# Antibody replacements against a DUF6697 domain-containing protein

The target was a bacterial DUF6697 domain-containing protein.

Target sequence: MFSVGHVYTRDEIGNQVGGSKQTYLPTCGGMVVAACLTKDLNPLAPRVILCGTPPMVARAGDILARQTEAIPVFVKLDVNRWEYHGHFRPKASYTSGLEFERLVDGSGRARSDVTRAVVLEPITAA

Starting antibody Fv, numbered sequentially along each chain: VH: QVQLVQSGAEVKKPGASVKVSCKASGYTFTGYYNHWVRQAPGQGLEWMGYIRPRSGTTKYNEKFKGKATMTSDTSASTAYMELSSLRSDDTAVYYCARGYLGFTFIMAYWGQGTTVTVSS VL: DIVMTQSPSTLSASVGDRVTITCKASQSDLIIFAWYQQKPGKAPKLLISDEIGLQSGVPSRFSGSGSGTEFTLTISSLQPDDFATYFCQQALLSYATFGQGTKLEIK

Backbone model:
């Protein structure tokens, strides 16, 4: 299991949760199994995930938005050093409208670069 | 162990500037926001902003735009905050702080504070 | 802009009392909250946040609760070390705001 504030490699994360060891939202068995986020692309991590425009990236965001399962969220501190921030579940998802615009504007990313904003909420460790 | 050690107290005249330093140790400096928080005498805490040391990206509370300038030196693991055009109401204790996790606003680690006194 | 309003501003209490401090945010979405204790001449100390719960080394007599726009800090049985000023904080997106503080004084 992961411990909050501890640092892991992508291999360690992937060996435990499955899915790709390279993408920011690895999928396994038809669901997103983790989020591995950089502050460069996701300045509102770990609470908001901004999904980019490439079709494969957009599909992973769509899967996450529809699932109820919580996922471990990691934030990159440095090359291959990923800090565990806890488990989070999808709370809301936006592709347009006032909430979408607020989240994208708050991030400083261009609206044309983002297809979806997924809002997460932390769960208490069980 | 995480430590934030700030430069010593400063006494300045109105119109001068001051640069406060915050030396970090015990963690990967570039993985965390460096926050600055002001506390005027007998008053509450005011978040002033942060710097992200690797990129130099800053976010300022609107109240302090044009007053405060935040910078960092990653080779020295040190953050700086400069206050310009000092006035008597800039007299305060200035804290640097770090989040309990990377890039967060919940501030678990604080410097000891730097008292800046502006008097004629 | 988010305004954080604490009540009461000053609270007088005796050792052994149960006390509650309330913090109200002007908006409810994406609120991450925390509580800090500060003694004179010292930096603030993190007590509780909604992301980590009770900070390591903080006595279990401190607890936090709340949702939406209203959050509380409760001290179940006051000790002499607990007389201090308490601040709530919210963090929303890329911005943070503190409440004005509650001074907890010996009665």
């Amino acid at each position: 299991m992961f411990s909050v504030g501890h640092v892991y490699t992508r291999d360690e994360i992937g060996n435990q949760v499955g899915g790709s060891k390279q993408t920011y939202l690895p999928t396994c068995g038809g669901m997103v199994v983790a989020a591995c986020l950089t502050k460069d692309l996701n300045p509102l991590a770990p609470r908001v995930i901004l999904c980019g425009t490439p079709p494969m990236v957009a599909r992973a965001g769509d899967i996450l938005a529809r699932q109820t399962e919580a996922i471990p969220v990691f934030v990159k501190l440095d090359v291959n050093r990923w800090e565990y921030h806890g488990h989070f579940r999808p709370k809301a998802s936006y592709t347009s409208g006032l909430e979408f615009e607020r989240l994208v504007d708050g991030s400083g990313r261009a609206r044309s670069d983002v297809t979806r904003a997924v809002v997460l909420e932390p769960i208490t460790a069980a | 162990q995480v430590q934030l050690v700030q430069s010593g107290a400063e006494v300045k005249k109105p119109g001068a500037s001051v640069k406060v330093s915050c030396k970090a140790s015990g963690y990967t400096f570039t993985g965390y926001y460096n926050h600055w928080v002001r506390q005027a005498p007998g008053q509450g805490l005011e978040w002033m902003g942060y710097i992200r040391p690797r990129s130099g990206t800053t976010k300022y509370n609107e109240k302090f735009k044009g007053k405060a300038t935040m910078t960092s030196d990653t080779s020295a693991s040190t953050a700086y905050m400069e206050l310009s055009s000092l006035r008597s109401d800039d007299t305060a204790v200035y804290y640097c702080a770090r989040g309990y996790l990377g890039f967060t606003f919940i501030m678990a680690y604080w410097g000891q504070g730097t008292t800046v006194t502006v008097s004629s | 802009d988010i305004v954080m309003t604490q009540s009461p501003s000053t609270l007088s209490a005796s050792v052994g009392d149960r006390v509650t401090i309330t913090c109200k945010a002007s908006q409810s979405d994406l609120i991450i909250f925390a509580w800090y204790q500060q003694k004179p001449g010292k930096a603030p100390k993190l007590l509780i946040s909604d992301e980590i719960g009770l900070q390591s080394g903080v006595p279990s007599r401190f607890s936090g609760s709340g949702s939406g726009t209203e959050f509380t800090l409760t001290i179940s049985s006051l000790q002499p070390d607990d007389f201090a000023t308490y601040f709530c904080q919210q963090a929303l997106l890329s911005y943070a705001t503190f409440g004005q503080g509650t001074k907890l004084e010996i009665k």

All structures and effects on binding were computed, and none was tested experimentally.

## The heavy-chain loops

Round 1 tried heavy G102Y in CDR-H3, which was predicted to impair binding. Neither the starting antibody nor the variant could be placed reliably on the target, so no contacts explained the result. The starting design remained the parent sequence.

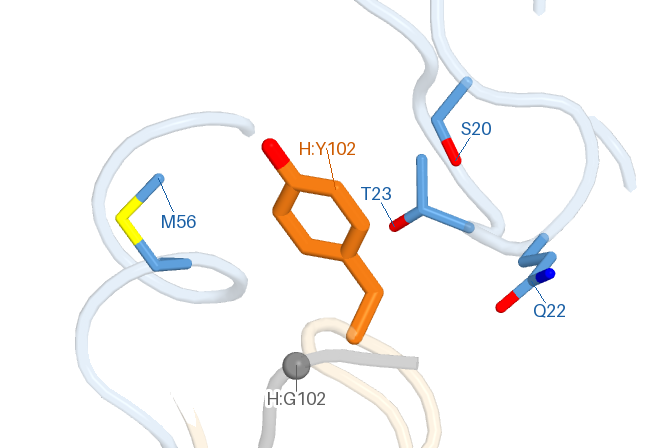
Heavy G102Y near target S20, Q22, T23 and M56, with the old binder laid onto the new pose (old side chain gray, new orange, target residues blue). In every panel, a dashed line is a polar contact in that particular model; the description keeps to bonds found in a majority of the models.

In round 2, heavy Y32E in CDR-H1 was predicted to destabilize the complex and was dropped. An acid replaced an aromatic ring, but the binding geometry was too uncertain to show why that mattered.

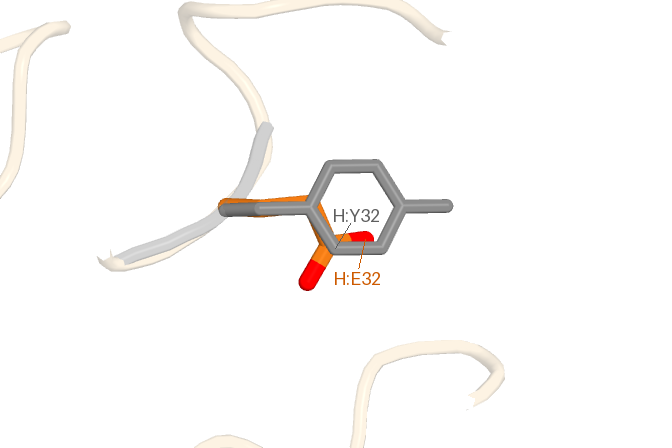
Heavy Y32E, with the old binder laid onto the new pose and no target residue close enough to draw.

Round 3 tested heavy G102S, which was predicted to improve binding. The antibody now adopted a well-defined position. The serine side chain hydrogen-bonded to target E83 and H85, both on a strand, and its backbone also bonded to E83. A small hydroxyl group probably suited this polar patch, offering bonds that glycine could not without the bulk of tyrosine. This variant became the parent sequence.

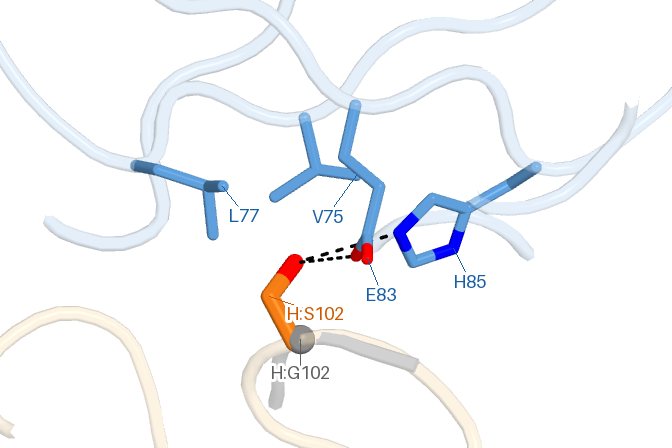
Heavy G102S with target V75, L77, E83 and H85.

Heavy R52T in CDR-H2, tried in round 4, was predicted to impair binding and was not kept. The arginine had formed a salt bridge with target D40, whereas the shorter threonine made no lasting contact. Heavy R54 also lost its salt bridge with target D78, suggesting that the cost spread along the loop.

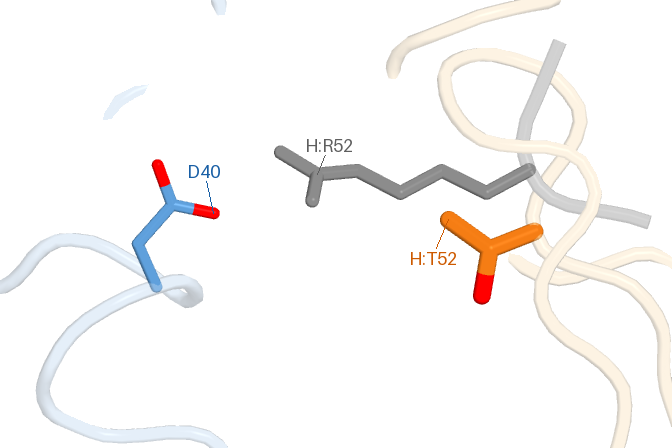
Heavy R52T with target D40.

## The light-chain side and neighboring CDR-H3

Round 5 combined light D50I in CDR-L2 with light L93F in CDR-L3, and the pair was predicted to destabilize the complex. Light D50 had formed a salt bridge with target R47, and light L93 had rested against target L44. The variant had no dependable placement and was discarded. Losing the charge pair was a plausible cause, but this round could not separate the replacements.

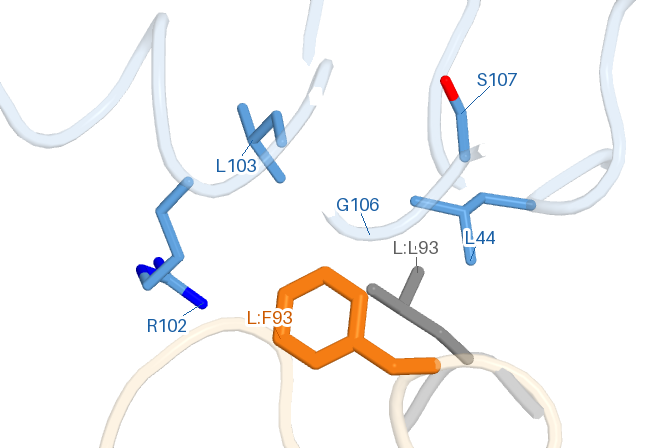
Light L93F with target L44, R102, L103, G106 and S107.

Heavy Y100L in CDR-H3 and light I32D in CDR-L1 came together in round 6 and were predicted to impair binding. Heavy Y100 had only grazed target V4, while light I32 had lain against target R47. An aspartate near an arginine might look attractive, but the variant's geometry was too uncertain to show any pairing. Neither replacement could be blamed alone, and neither was kept.

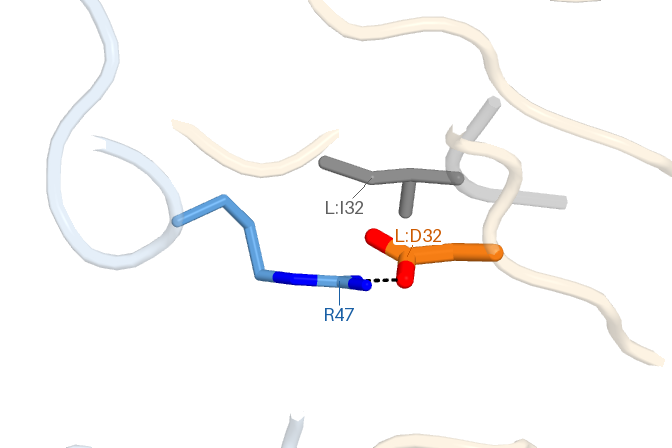
Light I32D with target R47.

In round 7, light L54S in CDR-L2 was predicted to destabilize the complex and was set aside. The leucine had merely brushed target A126, and the serine made no persistent contact. So small a difference did not readily explain the outcome.

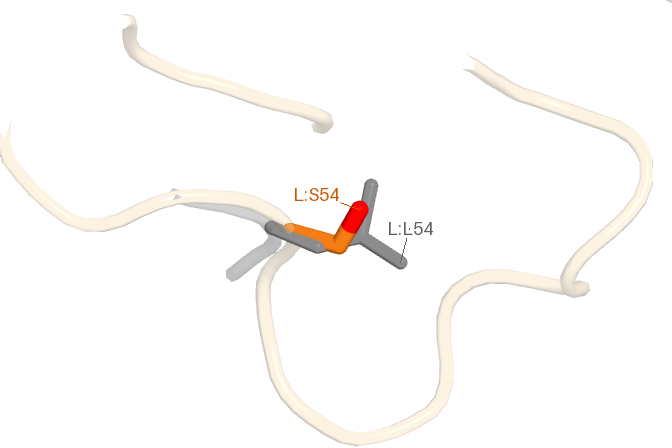
Light L54S, with no target residue close enough to draw.

Round 8 tested light D29T in CDR-L1, which left predicted binding essentially unchanged. The aspartate had formed a salt bridge with target R102 while sitting near the like charge of target E99, both in a helix. Threonine engaged neither, so the lost attraction and the relieved repulsion may have canceled. The parent sequence kept light D29.

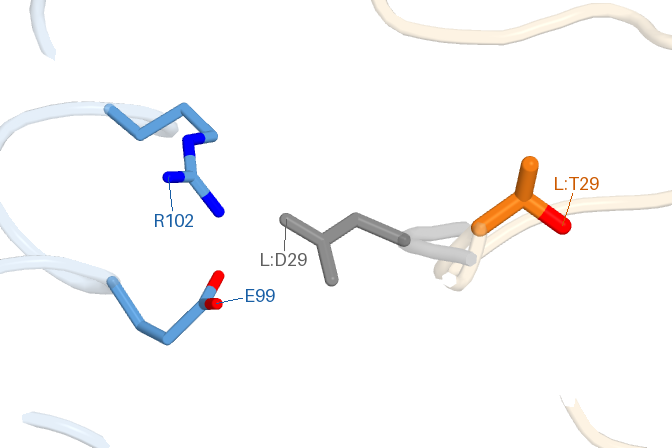
Light D29T with target E99 and R102.

## Around the target loop from K39 to A45

In round 9, heavy F103I in CDR-H3 was predicted to stabilize the complex. The phenylalanine had packed against target K39 and V75, with a backbone hydrogen bond to K39. Isoleucine lost that bond but kept the packing and extended it to target P43 and A45. Target K39 gained hydrogen bonds with heavy S102 and the backbone of heavy G31, while heavy S102 let go of target H85. The compact, branched side chain may have let the antibody settle more snugly against this loop, and it was carried forward.

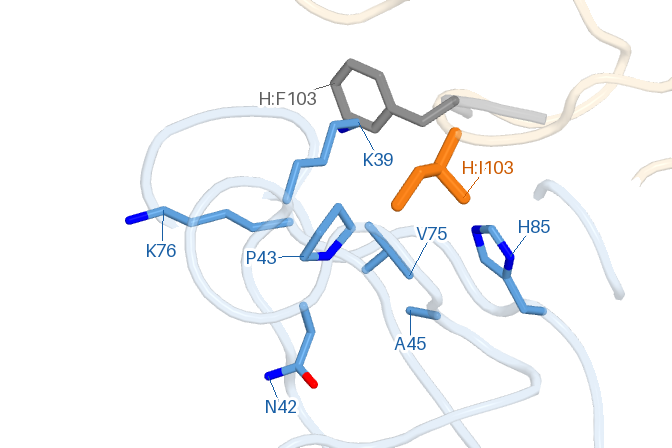
Heavy F103I with target K39, N42, P43, A45, V75, K76 and H85.

Round 10 paired heavy R52G with light S94D in CDR-L3, a combination predicted to impair binding severely. Heavy R52 had leaned on target K39 and formed a salt bridge with D40, and light S94 had hydrogen-bonded to the backbone of target P43. The variant could not be positioned reliably and was rejected. Removing the side chain, adding a charge or both could have been responsible.

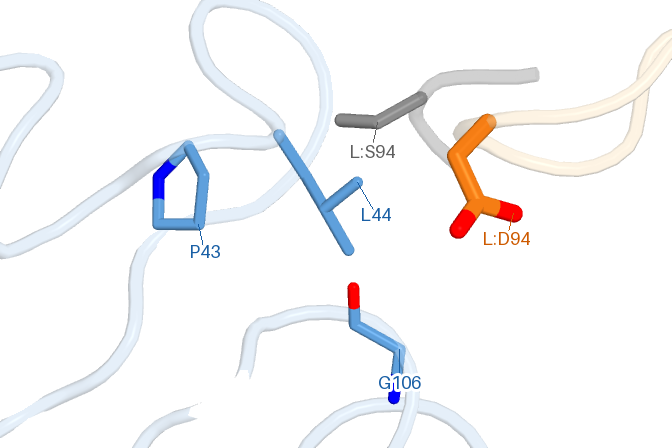
Light S94D with target P43, L44 and G106.

Heavy Y33R in CDR-H1 followed in round 11 and was predicted to destabilize the complex greatly. The tyrosine had lain against target K39, and with arginine no trustworthy arrangement emerged. An aromatic ring can cradle a lysine side chain, whereas another positive charge would probably repel it. Heavy Y33 stayed.

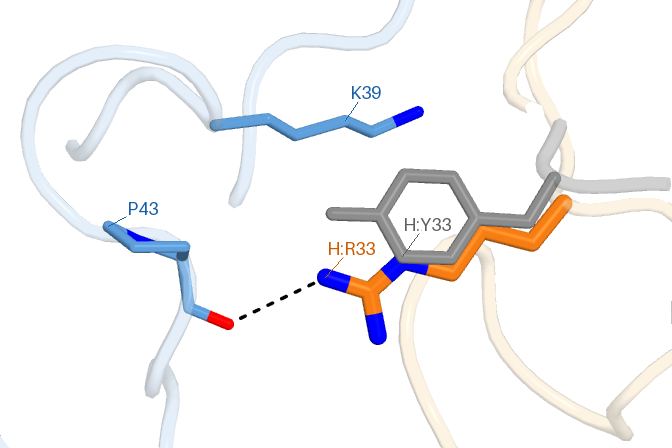
Heavy Y33R with target K39 and P43.

For heavy S102F in round 12, the prediction was sharply impaired binding. The serine had hydrogen-bonded to target K39 and E83, while the variant lacked a well-defined position. Phenylalanine has no hydroxyl, but tyrosine had also fared poorly here, so bulk was a likely problem too. The serine was retained.

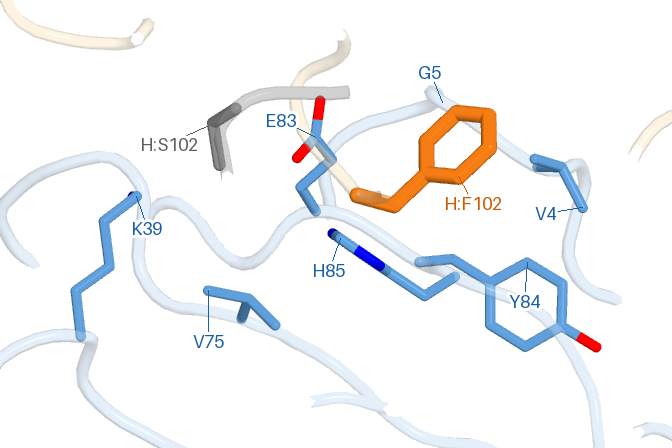
Heavy S102F, with the variant laid onto the earlier design's pose, near target V4, K39, V75, E83 and H85.

## CDR-L3, CDR-L1 and CDR-H2

Round 13 tried light L93F alone, and the predicted stability of the complex barely moved. The ring kept the leucine's contact with target L44 and also reached L103 and G106, yet the wider contact brought no clear benefit, and the replacement was not adopted. This pointed to light D50I as the likelier liability in round 5, although the parent sequence had since changed.

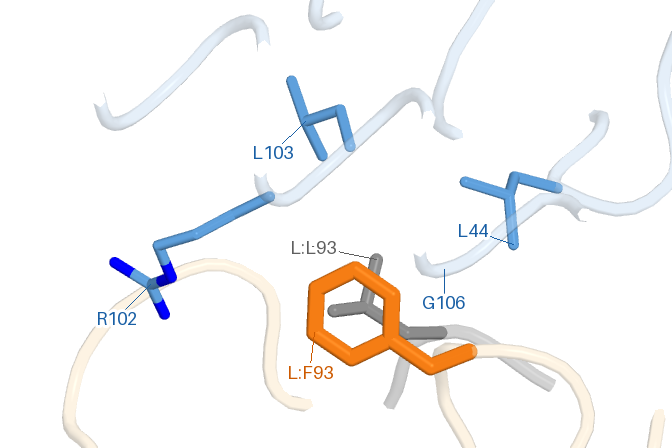
Light L93F with target L44, R102, L103 and G106.

In round 14, heavy R52Y and light L30Y in CDR-L1 were together predicted to improve binding greatly. Heavy Y52 gave up the salt bridge with target D40 but still packed against K39. Light L30 had only skimmed target R47, R102, L103 and V119, whereas Y30 nestled against L103 and V119 and hydrogen-bonded to E99.

A ring tipped with a hydroxyl plausibly suited that hydrophobic patch and its acidic edge. At heavy 52, tyrosine may have preserved a reach that threonine and glycine lacked. Neither replacement was tested alone, so the gain belonged to the pair, and both entered the parent sequence.

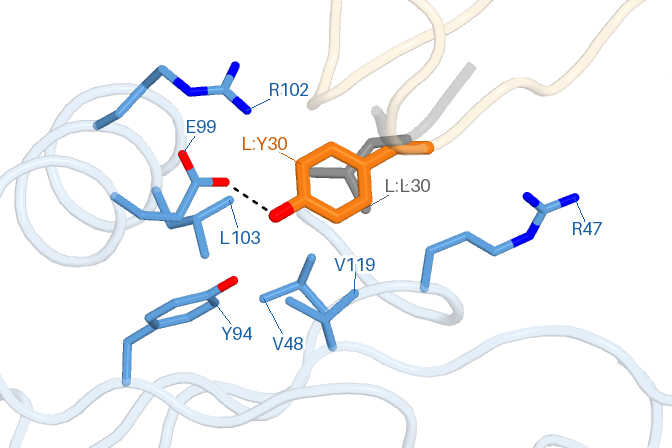
Light L30Y with target R47, V48, Y94, E99, R102, L103 and V119.

Light A96T in CDR-L3, the replacement in round 15, was predicted to leave binding about the same. Neither side chain touched the target consistently. Light Y30 gained packing against target E99 while light S94 lost its bond to the backbone of target P43, shifts that may have offset each other. The alanine stayed.

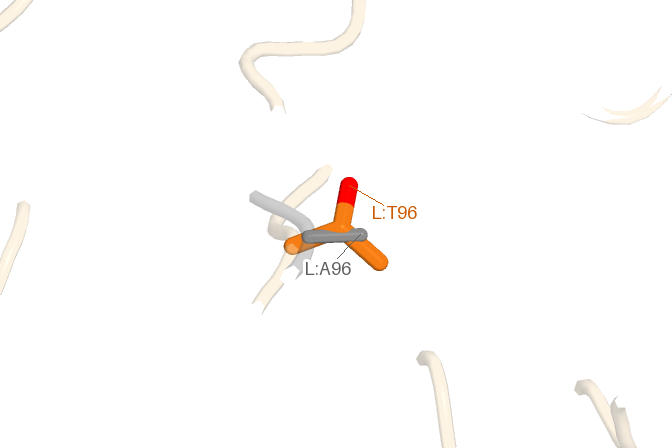
Light A96T, with no target residue near enough to show.

Round 16 tested light S94K, which was predicted to destabilize the complex and was not kept. Lysine lay against target P43 and L44 but lacked the serine's hydrogen bond to the P43 backbone. That bond had disappeared with little net effect in round 15, so the added length or charge may also have mattered.

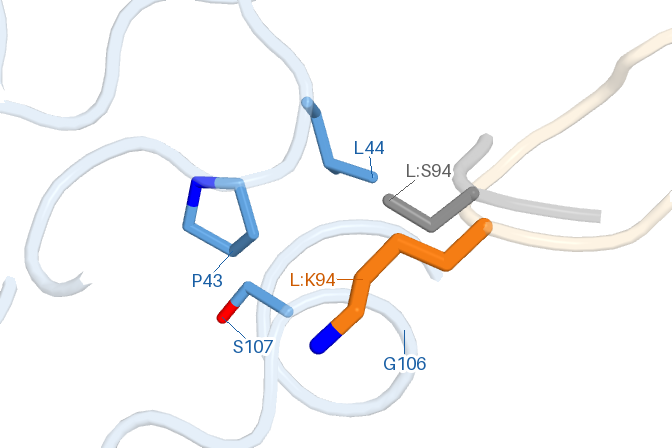
Light S94K with target P43, L44, G106 and S107.

## The interface as a whole

The best design came from round 14 and carried heavy R52Y, G102S and F103I with light L30Y. It was predicted to bind far better than the starting antibody, through a confidently modeled interface.

Final sequence: VH: QVQLVQSGAEVKKPGASVKVSCKASGYTFTGYYNHWVRQAPGQGLEWMGYIYPRSGTTKYNEKFKGKATMTSDTSASTAYMELSSLRSDDTAVYYCARGYLSITFIMAYWGQGTTVTVSS VL: DIVMTQSPSTLSASVGDRVTITCKASQSDYIIFAWYQQKPGKAPKLLISDEIGLQSGVPSRFSGSGSGTEFTLTISSLQPDDFATYFCQQALLSYATFGQGTKLEIK

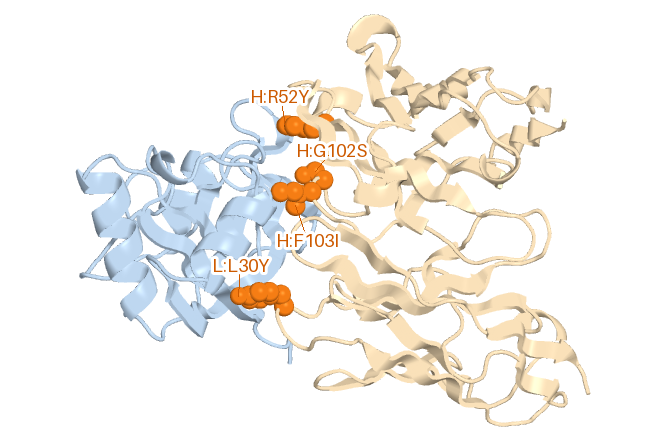
The final complex, with the target pale blue, the binder pale orange and side chains that differ from the start as orange spheres.

The predictions favored a binder that surrounded target K39, with aromatic rings at heavy 33 and 52, a backbone hydrogen bond from heavy 31, and a branched hydrophobic residue at heavy 103 that also reached target P43 and A45. Heavy 102 did best small and polar, bonding to target K39 and E83. Alongside them, heavy R54 paired with target D78, and heavy S55 bonded to target D40.

On the light chain, the favored design placed a tyrosine at 30 against target E99, L103 and V119, an isoleucine at 32 against target R47, a hydrophobic residue at 93 against target L44, and a serine at 94 by target P43.

The predictions disfavored aromatic bulk at heavy 102, arginine at heavy 33, a short side chain at heavy 52, glutamate at heavy 32, serine at light 54, lysine at light 94 and, less certainly, losing the acid at light 50.